Student: The target is a DUF600 family protein from Gammaproteobacteria: MSDQALYQKIGQLLVDAGPSNAREIVVRAELFSEGDGGKYEFDYIDNGGVLDWFTPDGRAVGDLTELLVQLRDYFLINDLTAGKGAWSGCEISLAVDKMKLGIKFNYDE

The starting binder is a nanobody: EVQLVESGGGLVQAGGSLRLSCAASGFTLDIEEEDWYRQAPGKQRVVVASIPNSGSTSYSNSVKGRFTISRDNAKNTVYLQMNSLKPEDTAVYYCAAFSFDTPDGIGFIYWGQGTQVTVSS

Predicted starting complex, target first:
Amino acid sequence: MSDQALYQKIGQLLVDAGPSNAREIVVRAELFSEGDGGKYEFDYIDNGGVLDWFTPDGRAVGDLTELLVQLRDYFLINDLTAGKGAWSGCEISLAVDKMKLGIKFNYDE
Amino acid sequence: EVQLVESGGGLVQAGGSLRLSCAASGFTLDIEEEDWYRQAPGKQRVVVASIPNSGSTSYSNSVKGRFTISRDNAKNTVYLQMNSLKPEDTAVYYCAAFSFDTPDGIGFIYWGQGTQVTVSS
Repeated sequence: MSDQALYQKIGQLLVDAGPSNAREIVVRAELFSEGDGGKYEFDYIDNGGVLDWFTPDGRAVGDLTELLVQLRDYFLINDLTAGKGAWSGCEISLAVDKMKLGIKFNYDE
Repeated sequence: EVQLVESGGGLVQAGGSLRLSCAASGFTLDIEEEDWYRQAPGKQRVVVASIPNSGSTSYSNSVKGRFTISRDNAKNTVYLQMNSLKPEDTAVYYCAAFSFDTPDGIGFIYWGQGTQVTVSS
């Protein structure tokens, strides 16, 4: 699967899992090094500009983790890490009304 | 510390049954949802059954009517009863657990190492 297809799936998943009044969704993810789990924070900005957090269904978190693992593998297979190795986490920002997604990747050591 | 251990997999003839178990240990937070995923050869890991704390179970279309997810909270164990097995059910089956630290707003998801189910025709 291409990275563009992965970004589209991540965006749609977050829209579906998030509050219906979310204007922007922010996810901070940390993937465990052994691939056996992850740590997540889910925030949103509502239509009135108020920041709050939410808890999606566990199934949505599991599906998101699988997509992020695939994206990480895509980066490694295609040598997109500039010699830093696999990223360990990311911050995802989604503008819901425009379906515009950005990801900032974190590299540990 | 946190562990999910799947068991009960094996080789079975088409039309047969298996019962998978997932024993959870080491959790300090309440588990909000437990799911069964499966990964067939060369494919992505996908959810087949879910049991949230609300008790409202759900299933993928490919297993509805054949698989039943249940939970024994006293044993911290989730089960997947698989009936009328088909060759296309052949996969590694993974238990997943989601917990959430409400005061800190932090979620955690864990998978076990999986148990192989092979259905021969």

How does it sit, with each chain numbered sequentially?

Tutor: All structures and outcomes here come from computed predictions, not affinity measurements. The binder's G107, I109 and W111 form backbone hydrogen bonds with target Y40, G38 and D36. CDR3 also covers target W53 and T55, while binder E33, Y37, Q44 and R45 meet the target's helical stretch from G58 to Q70.

Student: What does the binder swap I109T do?

Tutor: Predicted binding is greatly reduced. In CDR3, isoleucine nestles against target G37, G38, Y40 and V61; with threonine, the binder cannot be placed reliably. A smaller, polar side chain probably suits this nonpolar patch poorly.

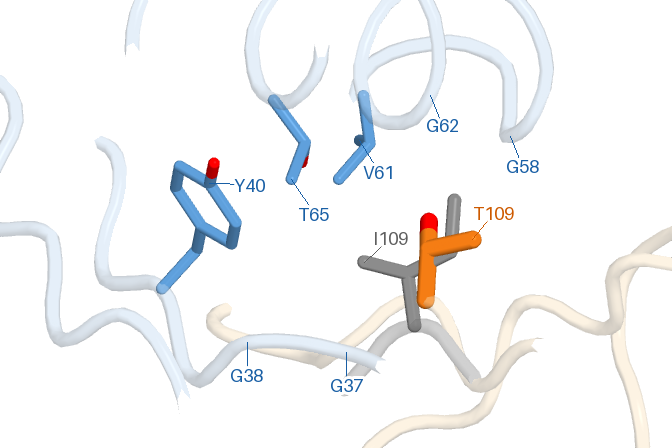
I109T overlaid on the earlier pose near target G38, Y40 and V61, with the old side chain gray, the new orange and target residues blue. In every panel, a dashed line is a polar contact in that particular model; the text counts only contacts that most of the models share.

Student: What about S58D, I106V and F108Y together?

Tutor: This design comes out ahead in the prediction and becomes the baseline. In CDR2, aspartate replaces a hydrogen bond to target R59 with a salt bridge. In CDR3, V106 still touches target K39 and E41, and Y108 still touches K39. The charge pairing may help, but no swap is tested alone.

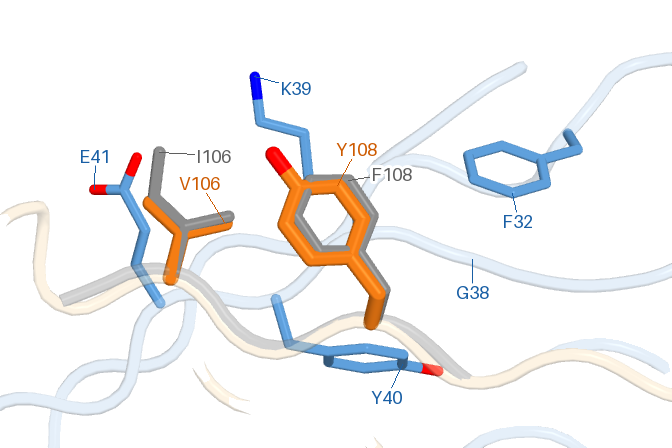
I106V and F108Y beside target F32, K39 and E41.

Student: And D35S, G105Y and G107W?

Tutor: The modelled interface deteriorates sharply. The new tyrosine reaches target W53, and the tryptophan lies against target Y40, F42, T55 and P56. However, binder position 35 lets go of target R59, and binder E33 and Y37 lose hydrogen bonds to target R59 and D63, respectively. Added CDR3 bulk may disturb the hold on the helix, though D35S could contribute.

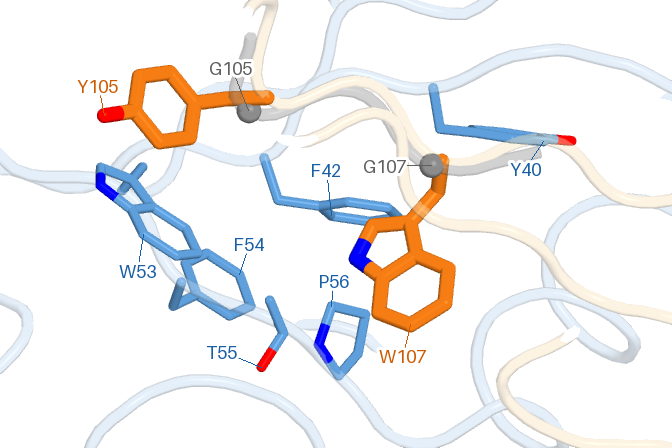
G107W and G105Y with target Y40, F42 and W53.

Student: How does E33M fare?

Tutor: It is far inferior by the score. This CDR1 glutamate, despite lying near the negative target D57, accepts hydrogen bonds from the backbone of target G58 and R59. Methionine touches all three without those bonds, and binder Y37 loses its bond to the target D63 backbone. Glutamate probably caps the start of the helix, where backbone NH groups are exposed.

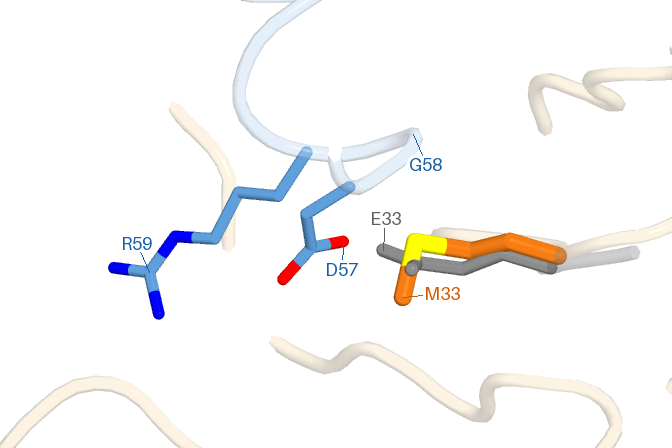
E33M beside target D57, G58 and R59.

Student: What happens with V106T?

Tutor: Predicted binding is reduced. Valine rests against target K39 and E41, whereas the similarly shaped threonine retains only K39. A methyl group may suit the carbon stems of those side chains better than a hydroxyl.

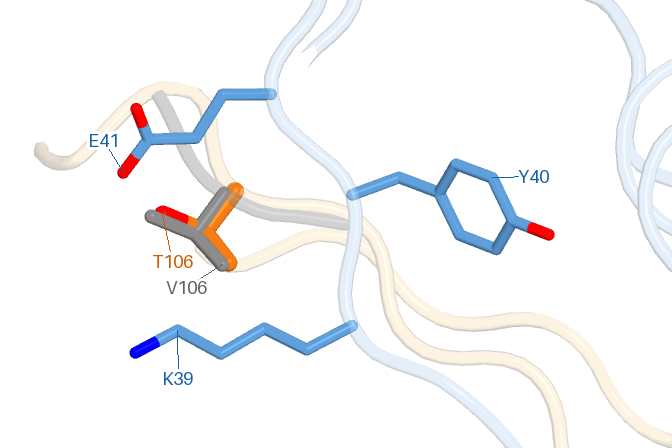
V106T near target K39, Y40 and E41.

Student: And I109V?

Tutor: It comes out behind in the prediction. Valine keeps the backbone bond to target G38 and still touches target Y40 and V61, so the contacts offer no clear explanation. Being a carbon shorter, it may fill the space less well.

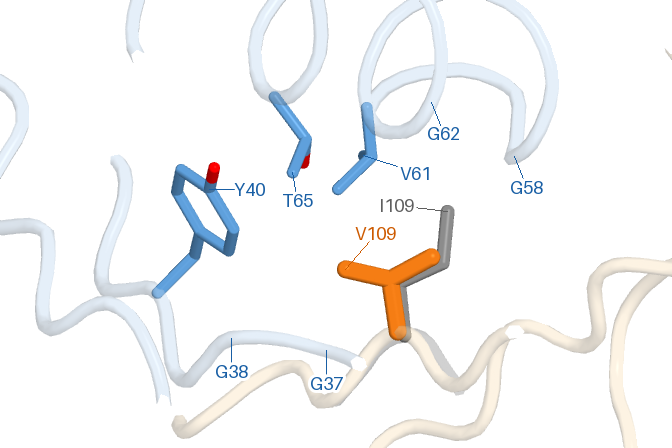
I109V among target G37, G38, Y40 and V61.

Student: What does E33Y give?

Tutor: It is predicted to be severely damaging, and no dependable binding arrangement emerges. A bulky ring presumably cannot reproduce glutamate's bonds to the backbone of target G58 and R59.

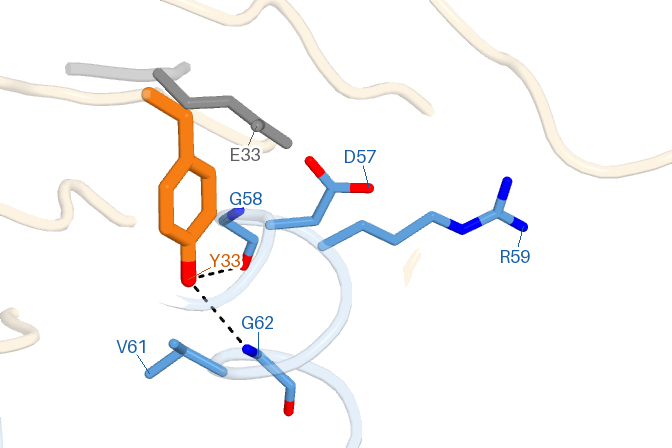
E33Y with target D57, G58 and R59.

Student: Suppose D58E, F98R and Y110A are combined?

Tutor: That design falls far behind in the prediction, and its placement is uncertain. In the baseline, binder D58 pairs with target R59, binder F98 covers target T55, G58 and V61, and binder Y110 meets target F32. Burying a charge or removing a ring could be costly, but the effects cannot be separated.

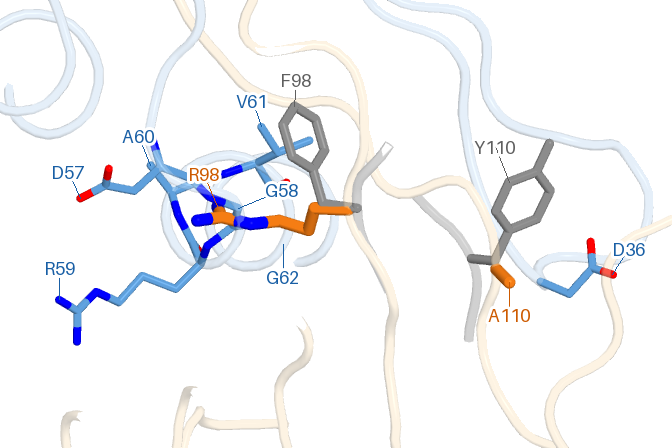
F98R and Y110A overlaid on the earlier pose, with target D36, G58 and V61.

Student: How about S50D, F100Y and T102V?

Tutor: The modelled interface deteriorates. CDR2 position 50 goes from grazing target R59 to forming a salt bridge with it, and binder V102 stays on target W53. But binder position 100 loses W53, and binder F98 loses target T55. An extra salt bridge does not guarantee a gain.

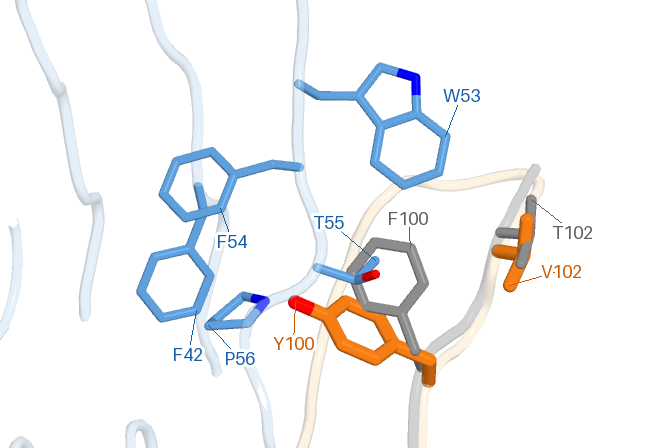
F100Y and T102V near target W53 and T55.

Student: And F100L, V106D and G107F?

Tutor: Predicted binding is much reduced. The new phenylalanine adds packing around target Y40 and V61, but binder positions 100 and 102 both leave target W53. The aspartate pairs with target K39 while approaching the like-charged E41. Lost packing, repulsion or crowding could each contribute.

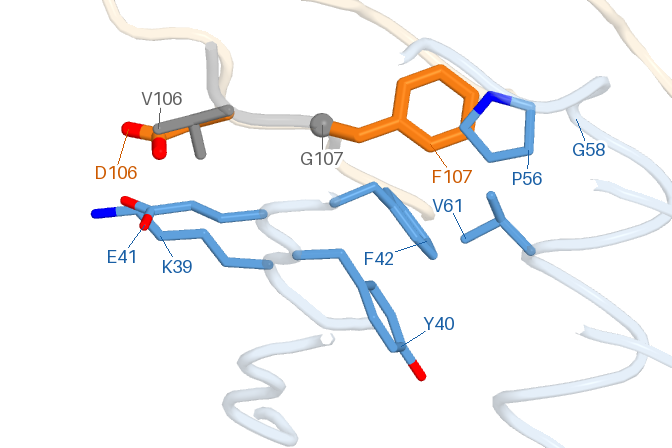
G107F and V106D with target K39, Y40, E41 and V61.

Student: What comes of D35Y?

Tutor: It is inferior by the score. This CDR1 aspartate leans on target R59. Tyrosine instead bonds to the backbone of target G58 and R59, while binder E33 loses those same bonds. It appears to displace a better partner for the helix.

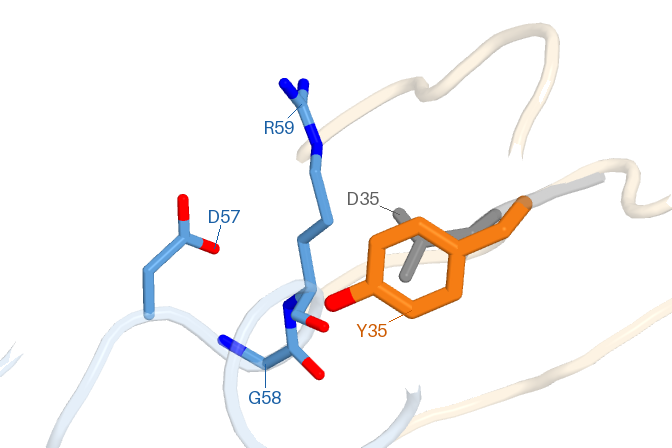
D35Y beside target D57, G58 and R59.

Student: And E33L?

Tutor: The modelled interface deteriorates badly, leaving no trustworthy pose. Leucine's side chain cannot accept hydrogen bonds from target G58 and R59. Like methionine and tyrosine, it lacks the carboxylate this site seems to favor.

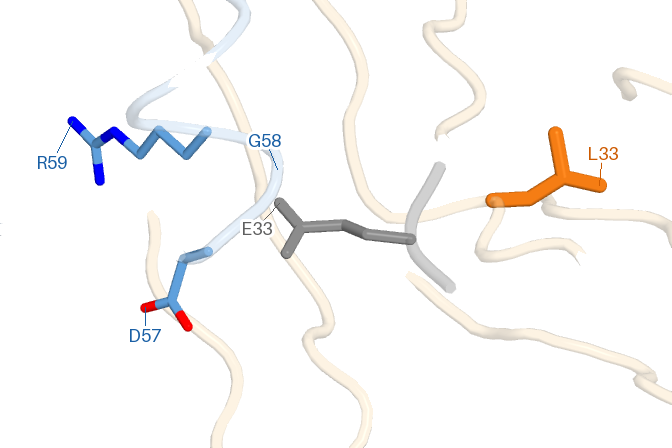
E33L near target D57, G58 and R59.

Student: What about D58E, G107L and Y108W?

Tutor: The combination is far inferior by the score. Glutamate preserves the salt bridge to target R59, leucine reaches target V61, and tryptophan adds target F32. Yet binder Y37 loses a hydrogen bond to target D63, and binder R45 its salt bridge to target E66. Larger side chains may shift the framework against the helix.

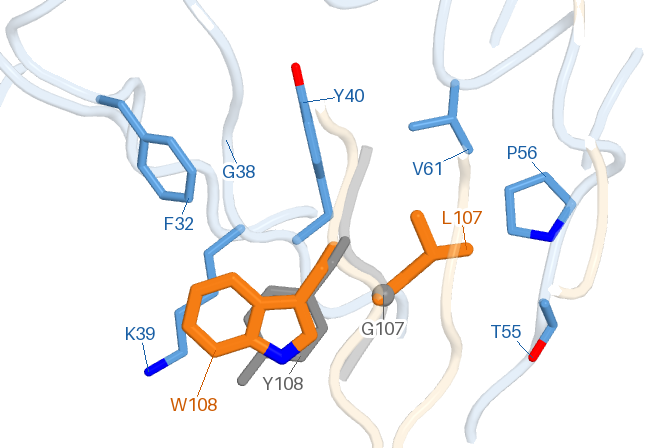
G107L and Y108W among target F32, K39, Y40 and V61.

Student: How does T102Y do?

Tutor: Predicted binding is improved, and this becomes the baseline. Both residues touch target W53 from CDR3, but an aromatic ring probably offers tryptophan a broader surface. Elsewhere, binder R45 gains a backbone hydrogen bond to target E66, while binder F98 loses target T55.

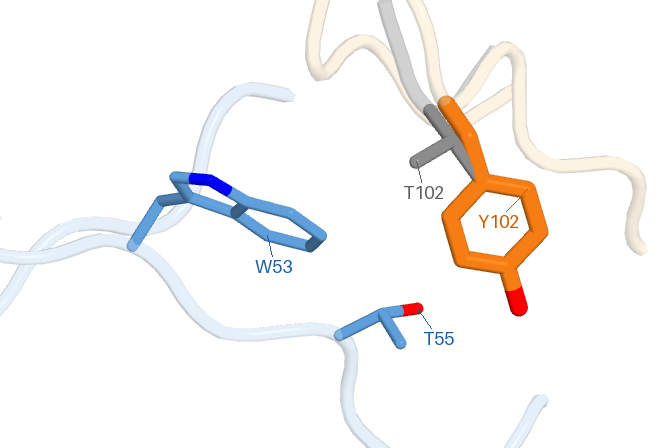
T102Y beside target W53 and T55.

Student: What does G107A do?

Tutor: It is predicted to be damaging. The backbone bond to target Y40 survives, but binder I109 loses its packing against Y40, and binder D35 leaves target R59. Even a methyl group seems to disturb the fit, consistent with the designs carrying larger residues here.

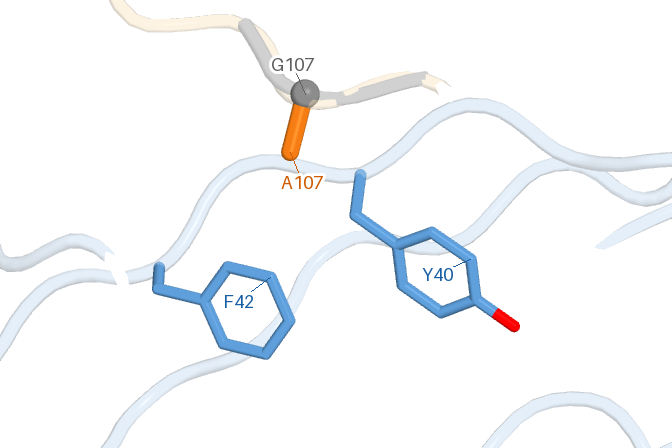
G107A near target Y40 and F42.

Student: And G105K?

Tutor: The modelled interface improves, so the swap is kept. Glycine only brushes target Y40 and E41, whereas lysine lies against target W53. Its long carbon chain and positive charge may both suit that ring. Tyrosine here also reaches W53, but its companion swaps may mask any benefit.

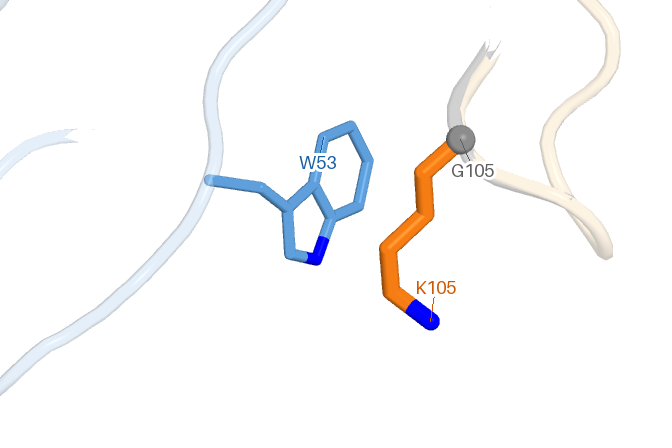
G105K beside target W53.

Student: Which design is best overall?

Tutor: The one carrying S58D, T102Y, G105K, I106V and F108Y, which is far superior to the start by the score and has a confidently predicted interface.

Its sequence is: EVQLVESGGGLVQAGGSLRLSCAASGFTLDIEEEDWYRQAPGKQRVVVASIPNSGSTDYSNSVKGRFTISRDNAKNTVYLQMNSLKPEDTAVYYCAAFSFDYPDKVGYIYWGQGTQVTVSS

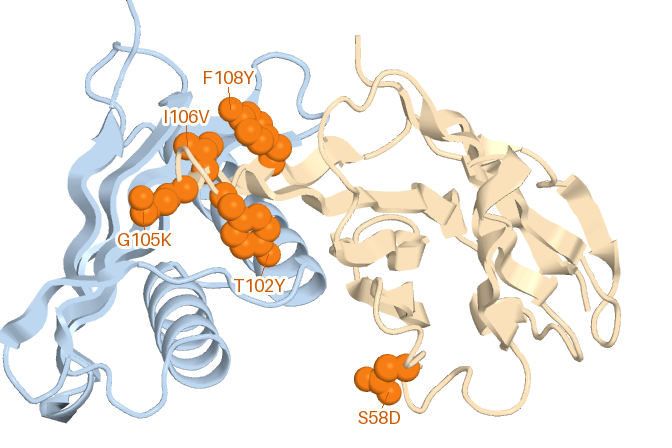
The final complex, with the target pale blue, the binder pale orange and side chains that differ from the start as orange spheres.

Student: So what does this target want from a binder?

Tutor: Along the target helix, the predictions favor binder E33 bonding to the backbone of target G58 and R59, with binder D35 and D58 against R59. Framework Y37, Q44 and R45 supply polar partners for target D63, Q70 and E66.

Along the target strand, they favor a nonpolar valine at binder position 106, glycine at 107 and isoleucine at 109, with the backbone pairing intact. Binder F98 covers target G58 and V61, while binder F100, Y102 and K105 offer target W53 rings and a long side chain.

They argue against replacing binder E33 with a hydrophobic or aromatic residue, putting a ring at 35, enlarging G107, shrinking I109 or making 106 polar. New contacts tend not to pay when they cost the existing hydrogen bonds to the helix.